How does a small protein grip a surface where exposed strand backbone and oily side chains lie among charged and polar groups? It has to cover the nonpolar patches while leaving the polar groups a partner or access to water. That is the problem posed by this site on a pyridine nucleotide-disulphide oxidoreductase dimerisation domain-containing protein from Bacillales.

Target sequence: MNDKTAKKLGIEIKSVYLEQETALFSPETIVMFKLVYDPTTLEILGGQIMSKVDLTATINTVSLAIQTRCTLEQLAYADFFFQPELNTPWNVINTAGLKALLQEKLM

Starting 65-residue minibinder: MRRRFRLIYKAYRVRTKAEVRRRLRELAELAPGAPFEEFFEFAEEFPDEDVYIYWATAVPRRRPR

The predicted pose of the binder on its target:
Amino acid sequence: MNDKTAKKLGIEIKSVYLEQETALFSPETIVMFKLVYDPTTLEILGGQIMSKVDLTATINTVSLAIQTRCTLEQLAYADFFFQPELNTPWNVINTAGLKALLQEKLM
Amino acid sequence: MRRRFRLIYKAYRVRTKAEVRRRLRELAELAPGAPFEEFFEFAEEFPDEDVYIYWATAVPRRRPR
């Protein structure tokens, strides 16, 4: 779907992009993440991930956020499981939510 | 607000830069609002390796009855 289709449905969109390590022990495990949201309602509309590591859990989290109408604040402050051998203390989803809140000047 | 959307999900495991670029172009045609330019830049900097690409997005529902 392109910008024209989103506009015709009355859906404005914005996005943020970031790169982040997926685990503390290897800088080679970078996740590239773009979060797409509605700047009026602050609801999550999509996510795009590319990585050399399988991040199925992360995209499933985005899928659930879309279906439940989660907002940027809910993503930014969600409590996610942390184990230093498995991931980082900052889930990329939290970071994306925070970055989008900053972009909207809500933090 | 109205819940008039459906979810589209795409997942790829690709092994060459050519495959990465092809899949990113396909997704860019489907993604609302933003092309994948940052992802293309990443793909150009690294040798061929396994790469996972995931995408989930809300799209308008086809008209209900």
């Amino acid at each position: 779907m392109n910008d024209k289709t989103a506009k015709k449905l009355g859906i404005e969109i914005k996005s943020v992009y970031l790169e982040q390590e997926t685990a503390l022990f290897s800088p080679e495990t970078i996740v590239m993440f773009k979060l797409v949201y509605d700047p009026t309602t602050l609801e999550i509309l999509g996510g795009q991930i590319m990585s050399k590591v399988d991040l199925t859990a992360t995209i499933n989290t985005v899928s659930l956020a879309i279906q439940t109408r989660c907002t940027l604040e809910q993503l930014a402050y969600a409590d996610f499981f942390f184990q230093p051998e498995l991931n980082t203390p900052w889930n990329v989803i939290n970071t994306a939510g925070l970055k989008a809140l900053l972009q909207e000047k809500l933090m | 607000m109205r819940r008039r959307f459906r979810l589209i999900y795409k997942a790829y495991r690709v092994r060459t830069k050519a495959e990465v670029r092809r899949r990113l172009r396909e997704l860019a045609e489907l993604a609302p609002g933003a092309p994948f330019e940052e992802f293309f830049e990443f793909a150009e900097e690294f040798p061929d390796e396994d790469v996972y690409i995931y995408w989930a997005t809300a799209v308008p529902r086809r008209r209900p009855r």

Every structure here is predicted, and every verdict on binding is computed from those models rather than measured. Each step edits the current lead, the best-ranked binder up to that point.

## Step 1: Positions 34 and 55

What follows from changing the binder's alanine 34 to glutamate, in a loop, and tryptophan 55 to phenylalanine, in its second strand?

The variant ranks better and becomes the current lead. Ala34 has no steady contact, whereas Glu34 brushes several target residues, including Lys34, whose charge it complements. Phe55 rests on target Gln48 as the larger tryptophan does. Either edit could be responsible.

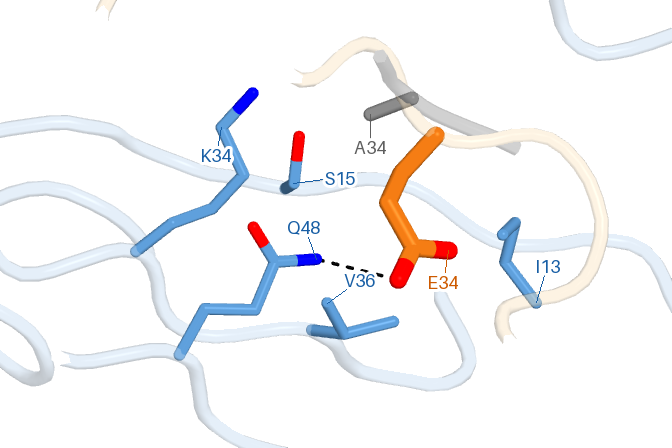
Alanine 34 to glutamate, with the old side chain gray, the new one orange, and target residues including Ser15, Lys34 and Val36 blue. In every panel, a dashed line is a polar contact in that particular model; only those that persist from model to model count as bonds in the text.

## Step 2: Positions 2 and 42

How does the binder fare with arginine 2 to glutamine, near its amino terminus, and phenylalanine 42 to isoleucine, in its second helix?

Predicted affinity is about the same, so neither edit is kept. Gln2 gives up a faint contact with target Arg69. Phe42 lies against target Met32 and Met50, while isoleucine reaches only Met32, suggesting that the ring is dispensable.

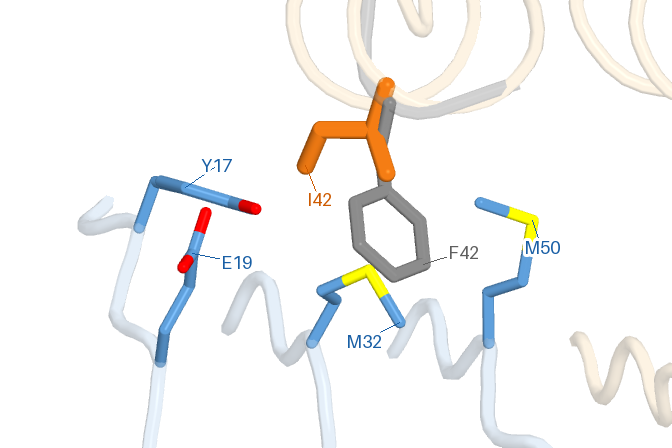
Phenylalanine 42 to isoleucine, with target Tyr17, Glu19, Met32 and Met50.

## Step 3: Position 54

What does tyrosine 54 to phenylalanine do in the second strand?

It gives a better predicted binder and is carried forward. Removing the hydroxyl ends hydrogen bonds to target Asp54, Thr56 and the Leu55 backbone. The ring still sits against target Ile49, Leu55, Thr56 and Ile59, and the backbone bond to Ile49 survives. Perhaps the hydroxyl's bonds do not repay the cost of taking it out of water.

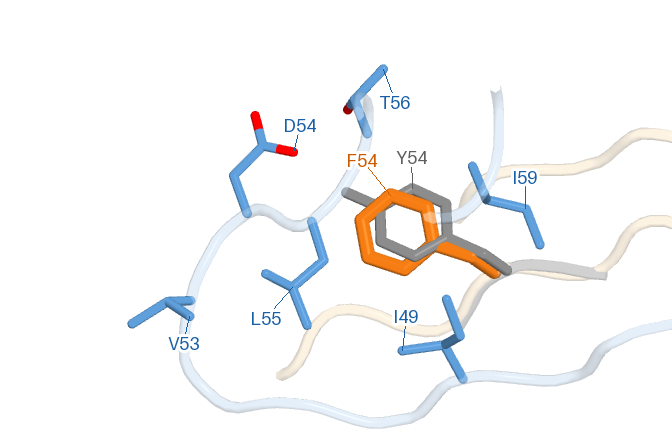
Tyrosine 54 to phenylalanine, with target Ile49, Asp54, Leu55, Thr56 and Ile59.

## Step 4: Positions 46 and 55

What about phenylalanine 46 to methionine, in the loop after the second helix, with phenylalanine 55 to leucine?

The ranking hardly moves, and the current lead stays. Met46 lacks the ring's contact with target Lys52, and Leu55 only grazes target Gln48, where phenylalanine rests against it. Binder Glu49 now leans on that lysine, which may offset the losses.

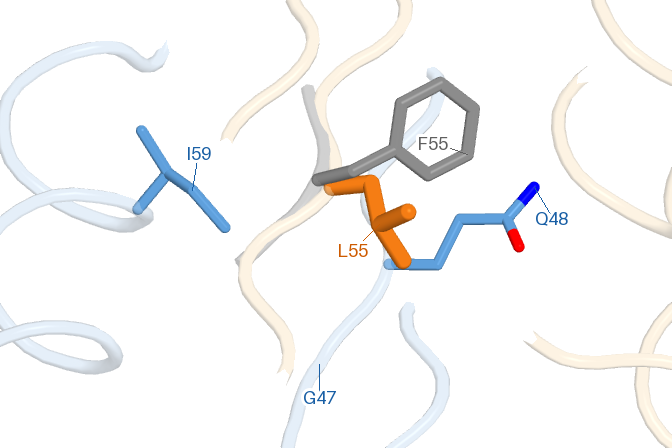
Phenylalanine 55 to leucine, with target Gly47, Gln48 and Ile59.

## Step 5: Positions 5 and 49

What happens with phenylalanine 5 to glutamine, in the first strand, and glutamate 49 to phenylalanine, in a loop?

Predicted affinity is far lower, and both are dropped. In the current lead, Phe5 touches target Met1 and Leu9, and Glu49 forms a salt bridge with target Lys52. The variant cannot be placed reliably, so its contacts are unknown. Losing either the oily ring or the charge pair could matter.

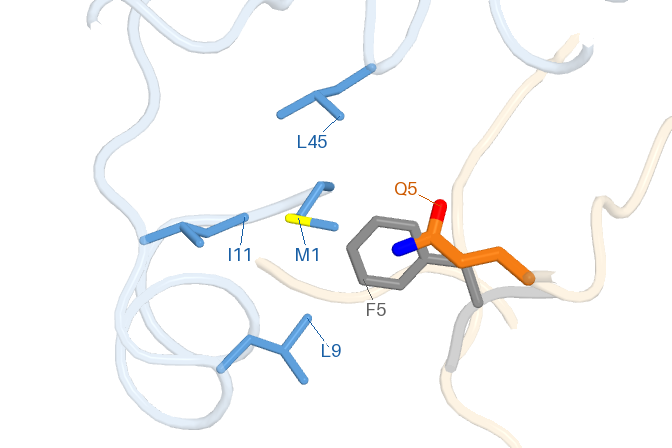
Phenylalanine 5 to glutamine, laid onto the earlier design's pose, with target Met1, Leu9, Ile11 and Leu45.

## Step 6: Positions 54 and 57

How do phenylalanine 54 to threonine and threonine 57 to phenylalanine, both in the second strand, affect the design?

They are predicted to stabilize the complex, and both are kept. Thr54 covers less than the ring but retains target Thr56, Ile59 and the backbone bond to Ile49. Phe57 trades a hydrogen bond to the target's Met1 backbone for nonpolar contact with Val36 and Leu45, a plausible gain. The binder also shifts, with its Tyr9 now bonding to target Ser63, so the benefit may be spread across the interface.

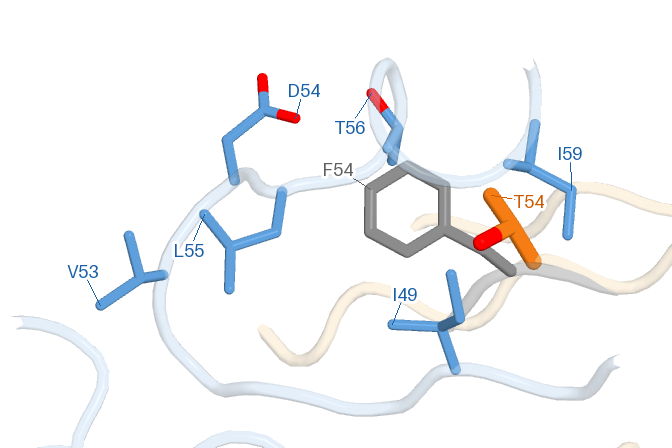
Phenylalanine 54 to threonine, with target Ile49, Thr56 and Ile59.

## Step 7: Positions 42 and 46

What comes of phenylalanine 42 to alanine together with phenylalanine 46 to methionine?

This pair ranks better and enters the current lead. Ala42 keeps target Met32 but lets go of Glu19 and Ile30, while flexible Met46 preserves the contacts with target Met50 and Lys52. Elsewhere, binder Glu34 gains a hydrogen bond to target Ser15 and settles against Lys34. Less bulk may let this region seat differently, though neither edit is isolated.

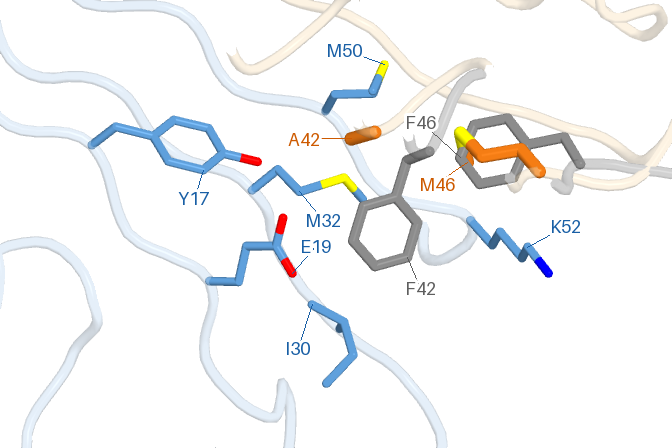
Phenylalanine 42 to alanine and phenylalanine 46 to methionine, with target Glu19, Ile30, Met32, Met50 and Lys52.

## Step 8: Positions 53 and 55

How does the second strand take isoleucine 53 to leucine and phenylalanine 55 to leucine?

The result is a far poorer predicted binder and is set aside. The local contacts do not explain it: position 53 still meets target Met50, and 55 still meets Gln48. Farther off, binder Glu34 loses its bonds to target Ser15 and Lys34. Leucine favors strands less than either original residue, which might disturb the fit.

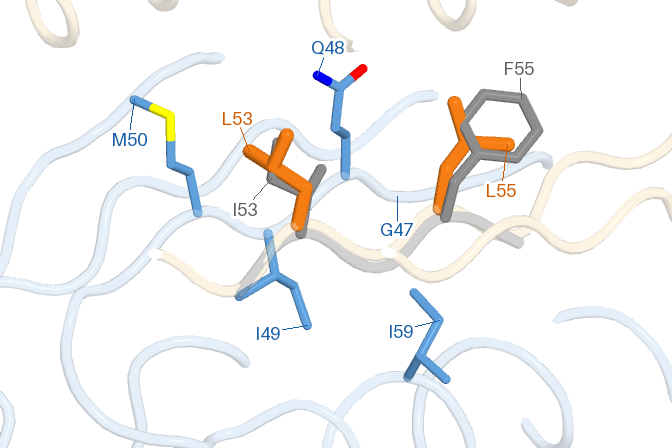
Isoleucine 53 to leucine and phenylalanine 55 to leucine, with target Gln48, Ile49 and Met50.

## Step 9: Positions 7 and 34

What is the effect of leucine 7 to histidine, in the first strand, with glutamate 34 to serine?

The design ranks far worse and is not kept. Leu7 normally lies against target Ile66 and Gln67, while Glu34 bonds to target Ser15 and Lys34. No dependable arrangement emerges for the variant. Histidine is more polar than leucine and serine cannot form a salt bridge, so both edits are suspects.

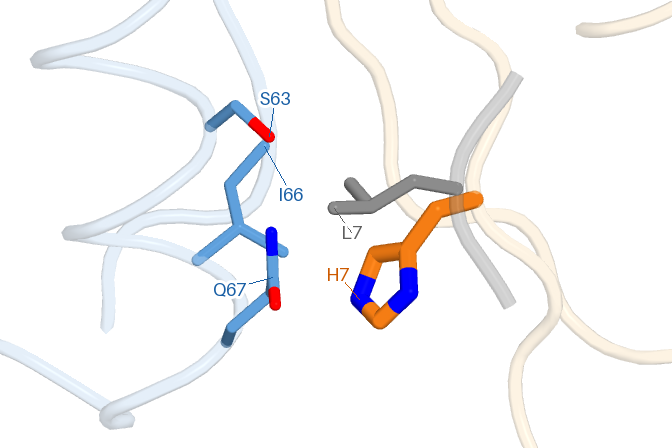
Leucine 7 to histidine, with target Ser63, Ile66 and Gln67.

## Step 10: Positions 24 and 46

Where do leucine 24 to tyrosine, in the first helix, and methionine 46 to glycine leave the design?

They are predicted to destabilize the complex greatly, so the current lead stands. Leu24 and Met46 both cover target Met50, and Met46 also reaches Lys52. Neither replacement holds a steady contact. Glycine has no side chain to offer and tyrosine may not fit, probably leaving the target methionine less sheltered.

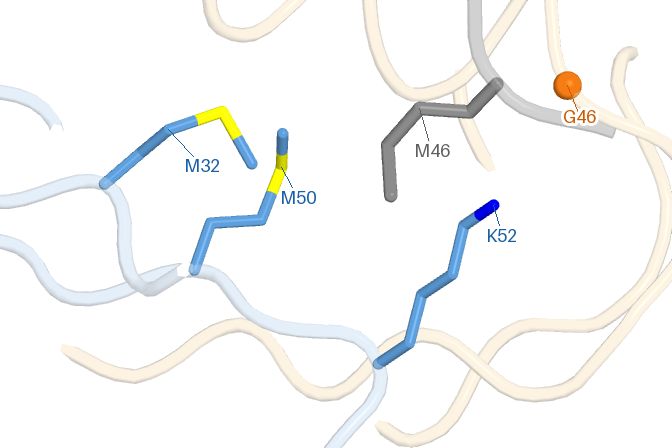
Methionine 46 to glycine, with target Met32, Met50 and Lys52.

## Step 11: Position 38

What does glutamate 38 to valine do in the second helix?

Predicted affinity is much lower, and glutamate stays. Valine still touches target Tyr17 but cannot keep the salt bridge to target Lys34. Binder Glu34 loses its bridge to the same lysine too. This lone edit points to the value of charge pairing here, although valine's poor fit to helices may contribute.

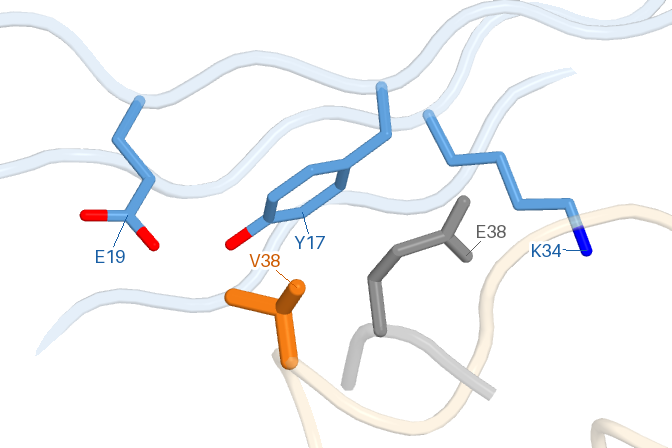
Glutamate 38 to valine, with target Tyr17, Glu19 and Lys34.

## Step 12: Positions 34 and 55

How do glutamate 34 to tyrosine and phenylalanine 55 to methionine compare with the current lead?

Together they rank far worse and are discarded. Tyr34 reaches target Ile13, Val36 and Leu45 and bonds to the Leu45 backbone, but forfeits glutamate's links to target Ser15 and Lys34. Met55 stays on target Gln48. The added nonpolar contact apparently fails to make up for what the pair gives away.

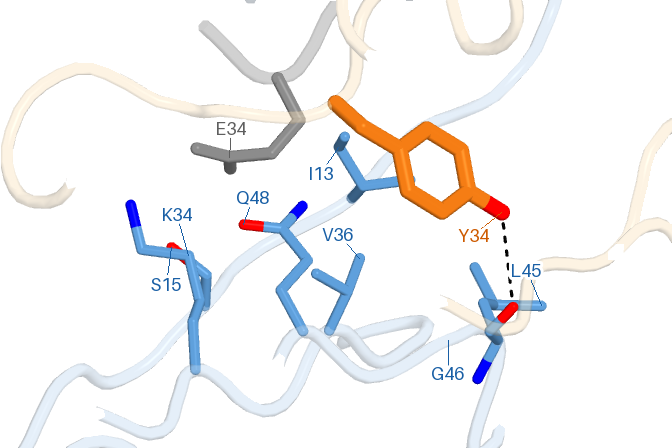
Glutamate 34 to tyrosine, with target Ile13, Ser15, Lys34, Val36 and Leu45.

## Step 13: Positions 24 and 49

What results from leucine 24 to glycine plus glutamate 49 to glutamine?

A much poorer predicted binder results, and neither edit is retained. Gly24 loses leucine's contact with target Met50 and may loosen the first helix. Gln49 touches target Lys52 but lacks the charge for glutamate's salt bridge. A nonpolar contact and a charge pair vanish together, so their costs cannot be separated.

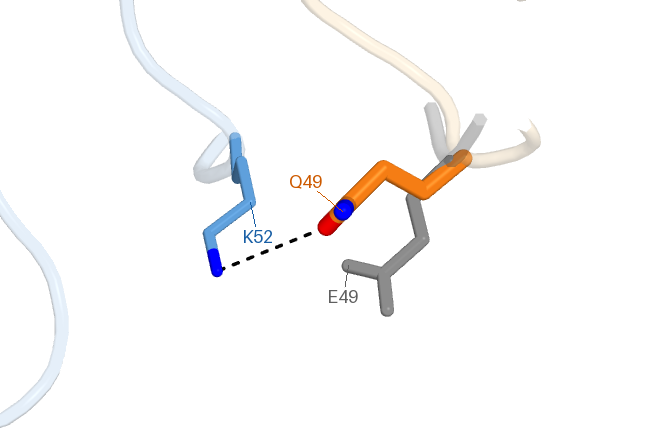
Glutamate 49 to glutamine, with target Lys52.

## Step 14: Positions 34 and 54

What about glutamate 34 to isoleucine alongside threonine 54 to valine?

Predicted affinity is lower, leaving the current lead in place. Val54 keeps threonine's contacts and adds packing against target Ile49. Ile34 meets target Val36 in place of Ser15 and Lys34. The missing polar bonds seem the likelier cause, but valine is not tested alone.

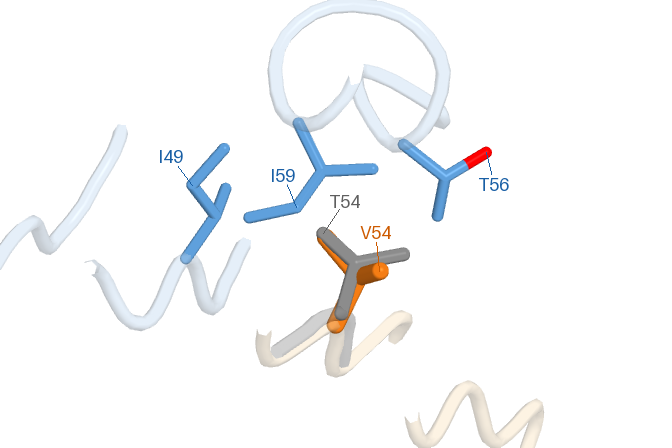
Threonine 54 to valine, with target Ile49, Thr56 and Ile59.

## Step 15: Positions 34 and 53

How does the design respond to glutamate 34 to leucine and isoleucine 53 to serine?

It ranks far worse, and both edits are dropped. Leucine cannot reproduce glutamate's bonds to target Ser15 and Lys34, and small, polar serine is an unlikely substitute for isoleucine against target Met50. This is inference from the old contacts, since the variant's placement is uncertain.

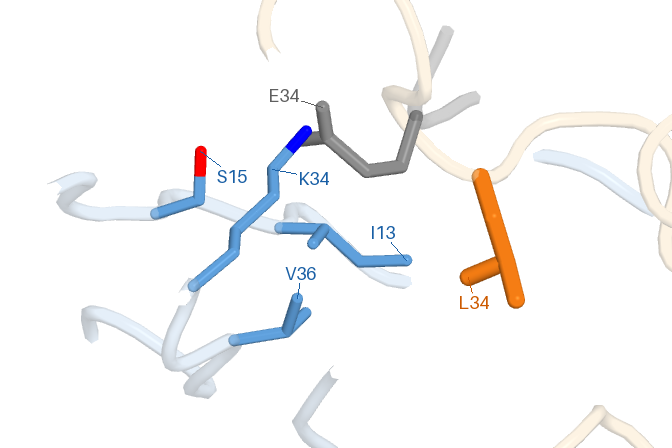
Glutamate 34 to leucine, with target Ile13, Ser15, Lys34 and Val36.

## Step 16: Positions 43 and 55

What follows from alanine 43 to methionine, in the second helix, and phenylalanine 55 to tyrosine?

The pair is predicted to destabilize the complex sharply and is not adopted. Ala43 skims target Met50, whereas Met43 finds no steady partner, and Tyr55 remains on target Gln48. These small differences explain little. Binder Glu34 loses its hold on target Ser15 and Lys34, so the added bulk may act indirectly.

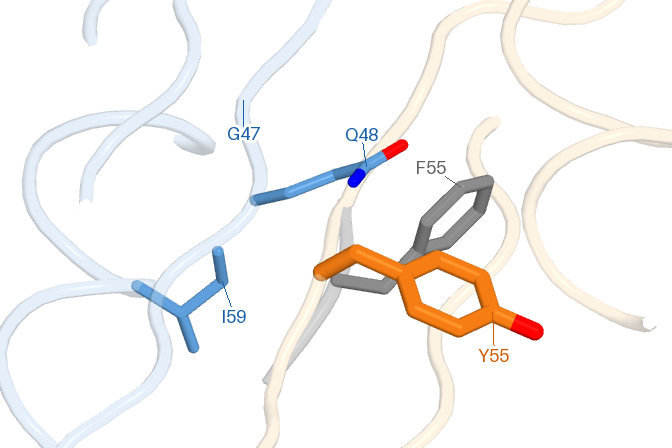
Phenylalanine 55 to tyrosine, with target Gly47, Gln48 and Ile59.

## Step 17: Position 9

What does tyrosine 9 to phenylalanine do in the first strand?

Predicted affinity is essentially unchanged, and tyrosine stays. The ring still rests on target Ser63, but the hydrogen bond to it is gone. That bond seems to add little, perhaps because water serves the serine about as well.

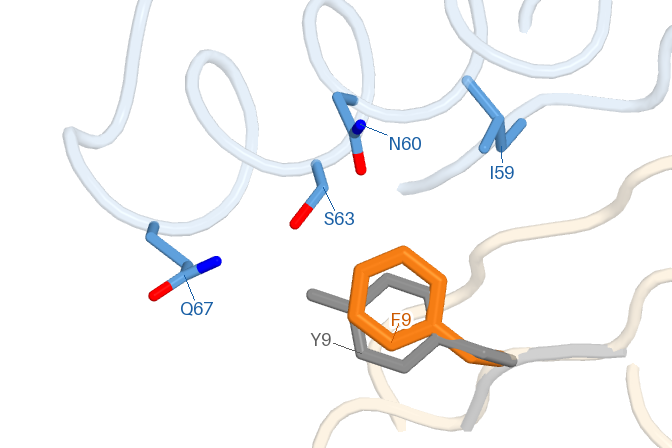
Tyrosine 9 to phenylalanine, with target Ile59, Asn60, Ser63 and Gln67.

## What this target wants

The best design overall comes from step 7 and ranks far better than the start, with a confidently predicted interface. Its net edits are alanine 34 to glutamate, phenylalanine 42 to alanine, phenylalanine 46 to methionine, tyrosine 54 to threonine, tryptophan 55 to phenylalanine and threonine 57 to phenylalanine.

Its sequence: MRRRFRLIYKAYRVRTKAEVRRRLRELAELAPGEPFEEFFEAAEEMPDEDVYITFAFAVPRRRPR

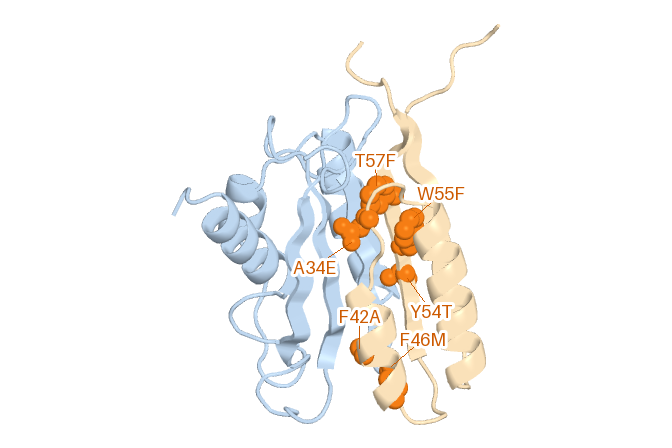
The whole final complex, with the target pale blue, the binder pale orange and side chains that differ from the start as orange spheres.

The predictions favor a binder strand that pairs with the target's backbone, joining binder positions 52, 54, 56 and 58 to target Ser51, Ile49, Gly47 and Leu45. Around it they favor nonpolar cover: binder Leu24, Phe39, Met46, Val51 and Ile53 on target Met50, Phe55 on target Gln48, Phe57 on target Val36, and Phe5 and Leu7 on target Ile66.

They also favor acids facing the target's lysines, with binder Glu34 and Glu38 at Lys34 and Glu49 at Lys52. The case is clearest for Glu38, the only one edited alone. Small side chains can serve at binder positions 42 and 54, and the tyrosine hydroxyl appears optional at 9 and unfavorable at 54.

The predictions disfavor variants that remove those acids, put glycine at 24 or 46, or place polar residues at 5, 7 or 53. Even leucine at both 53 and 55 ranks far worse, suggesting that shape matters along with oiliness. Most of these warnings come from paired edits, so they apply most firmly to the combinations tried.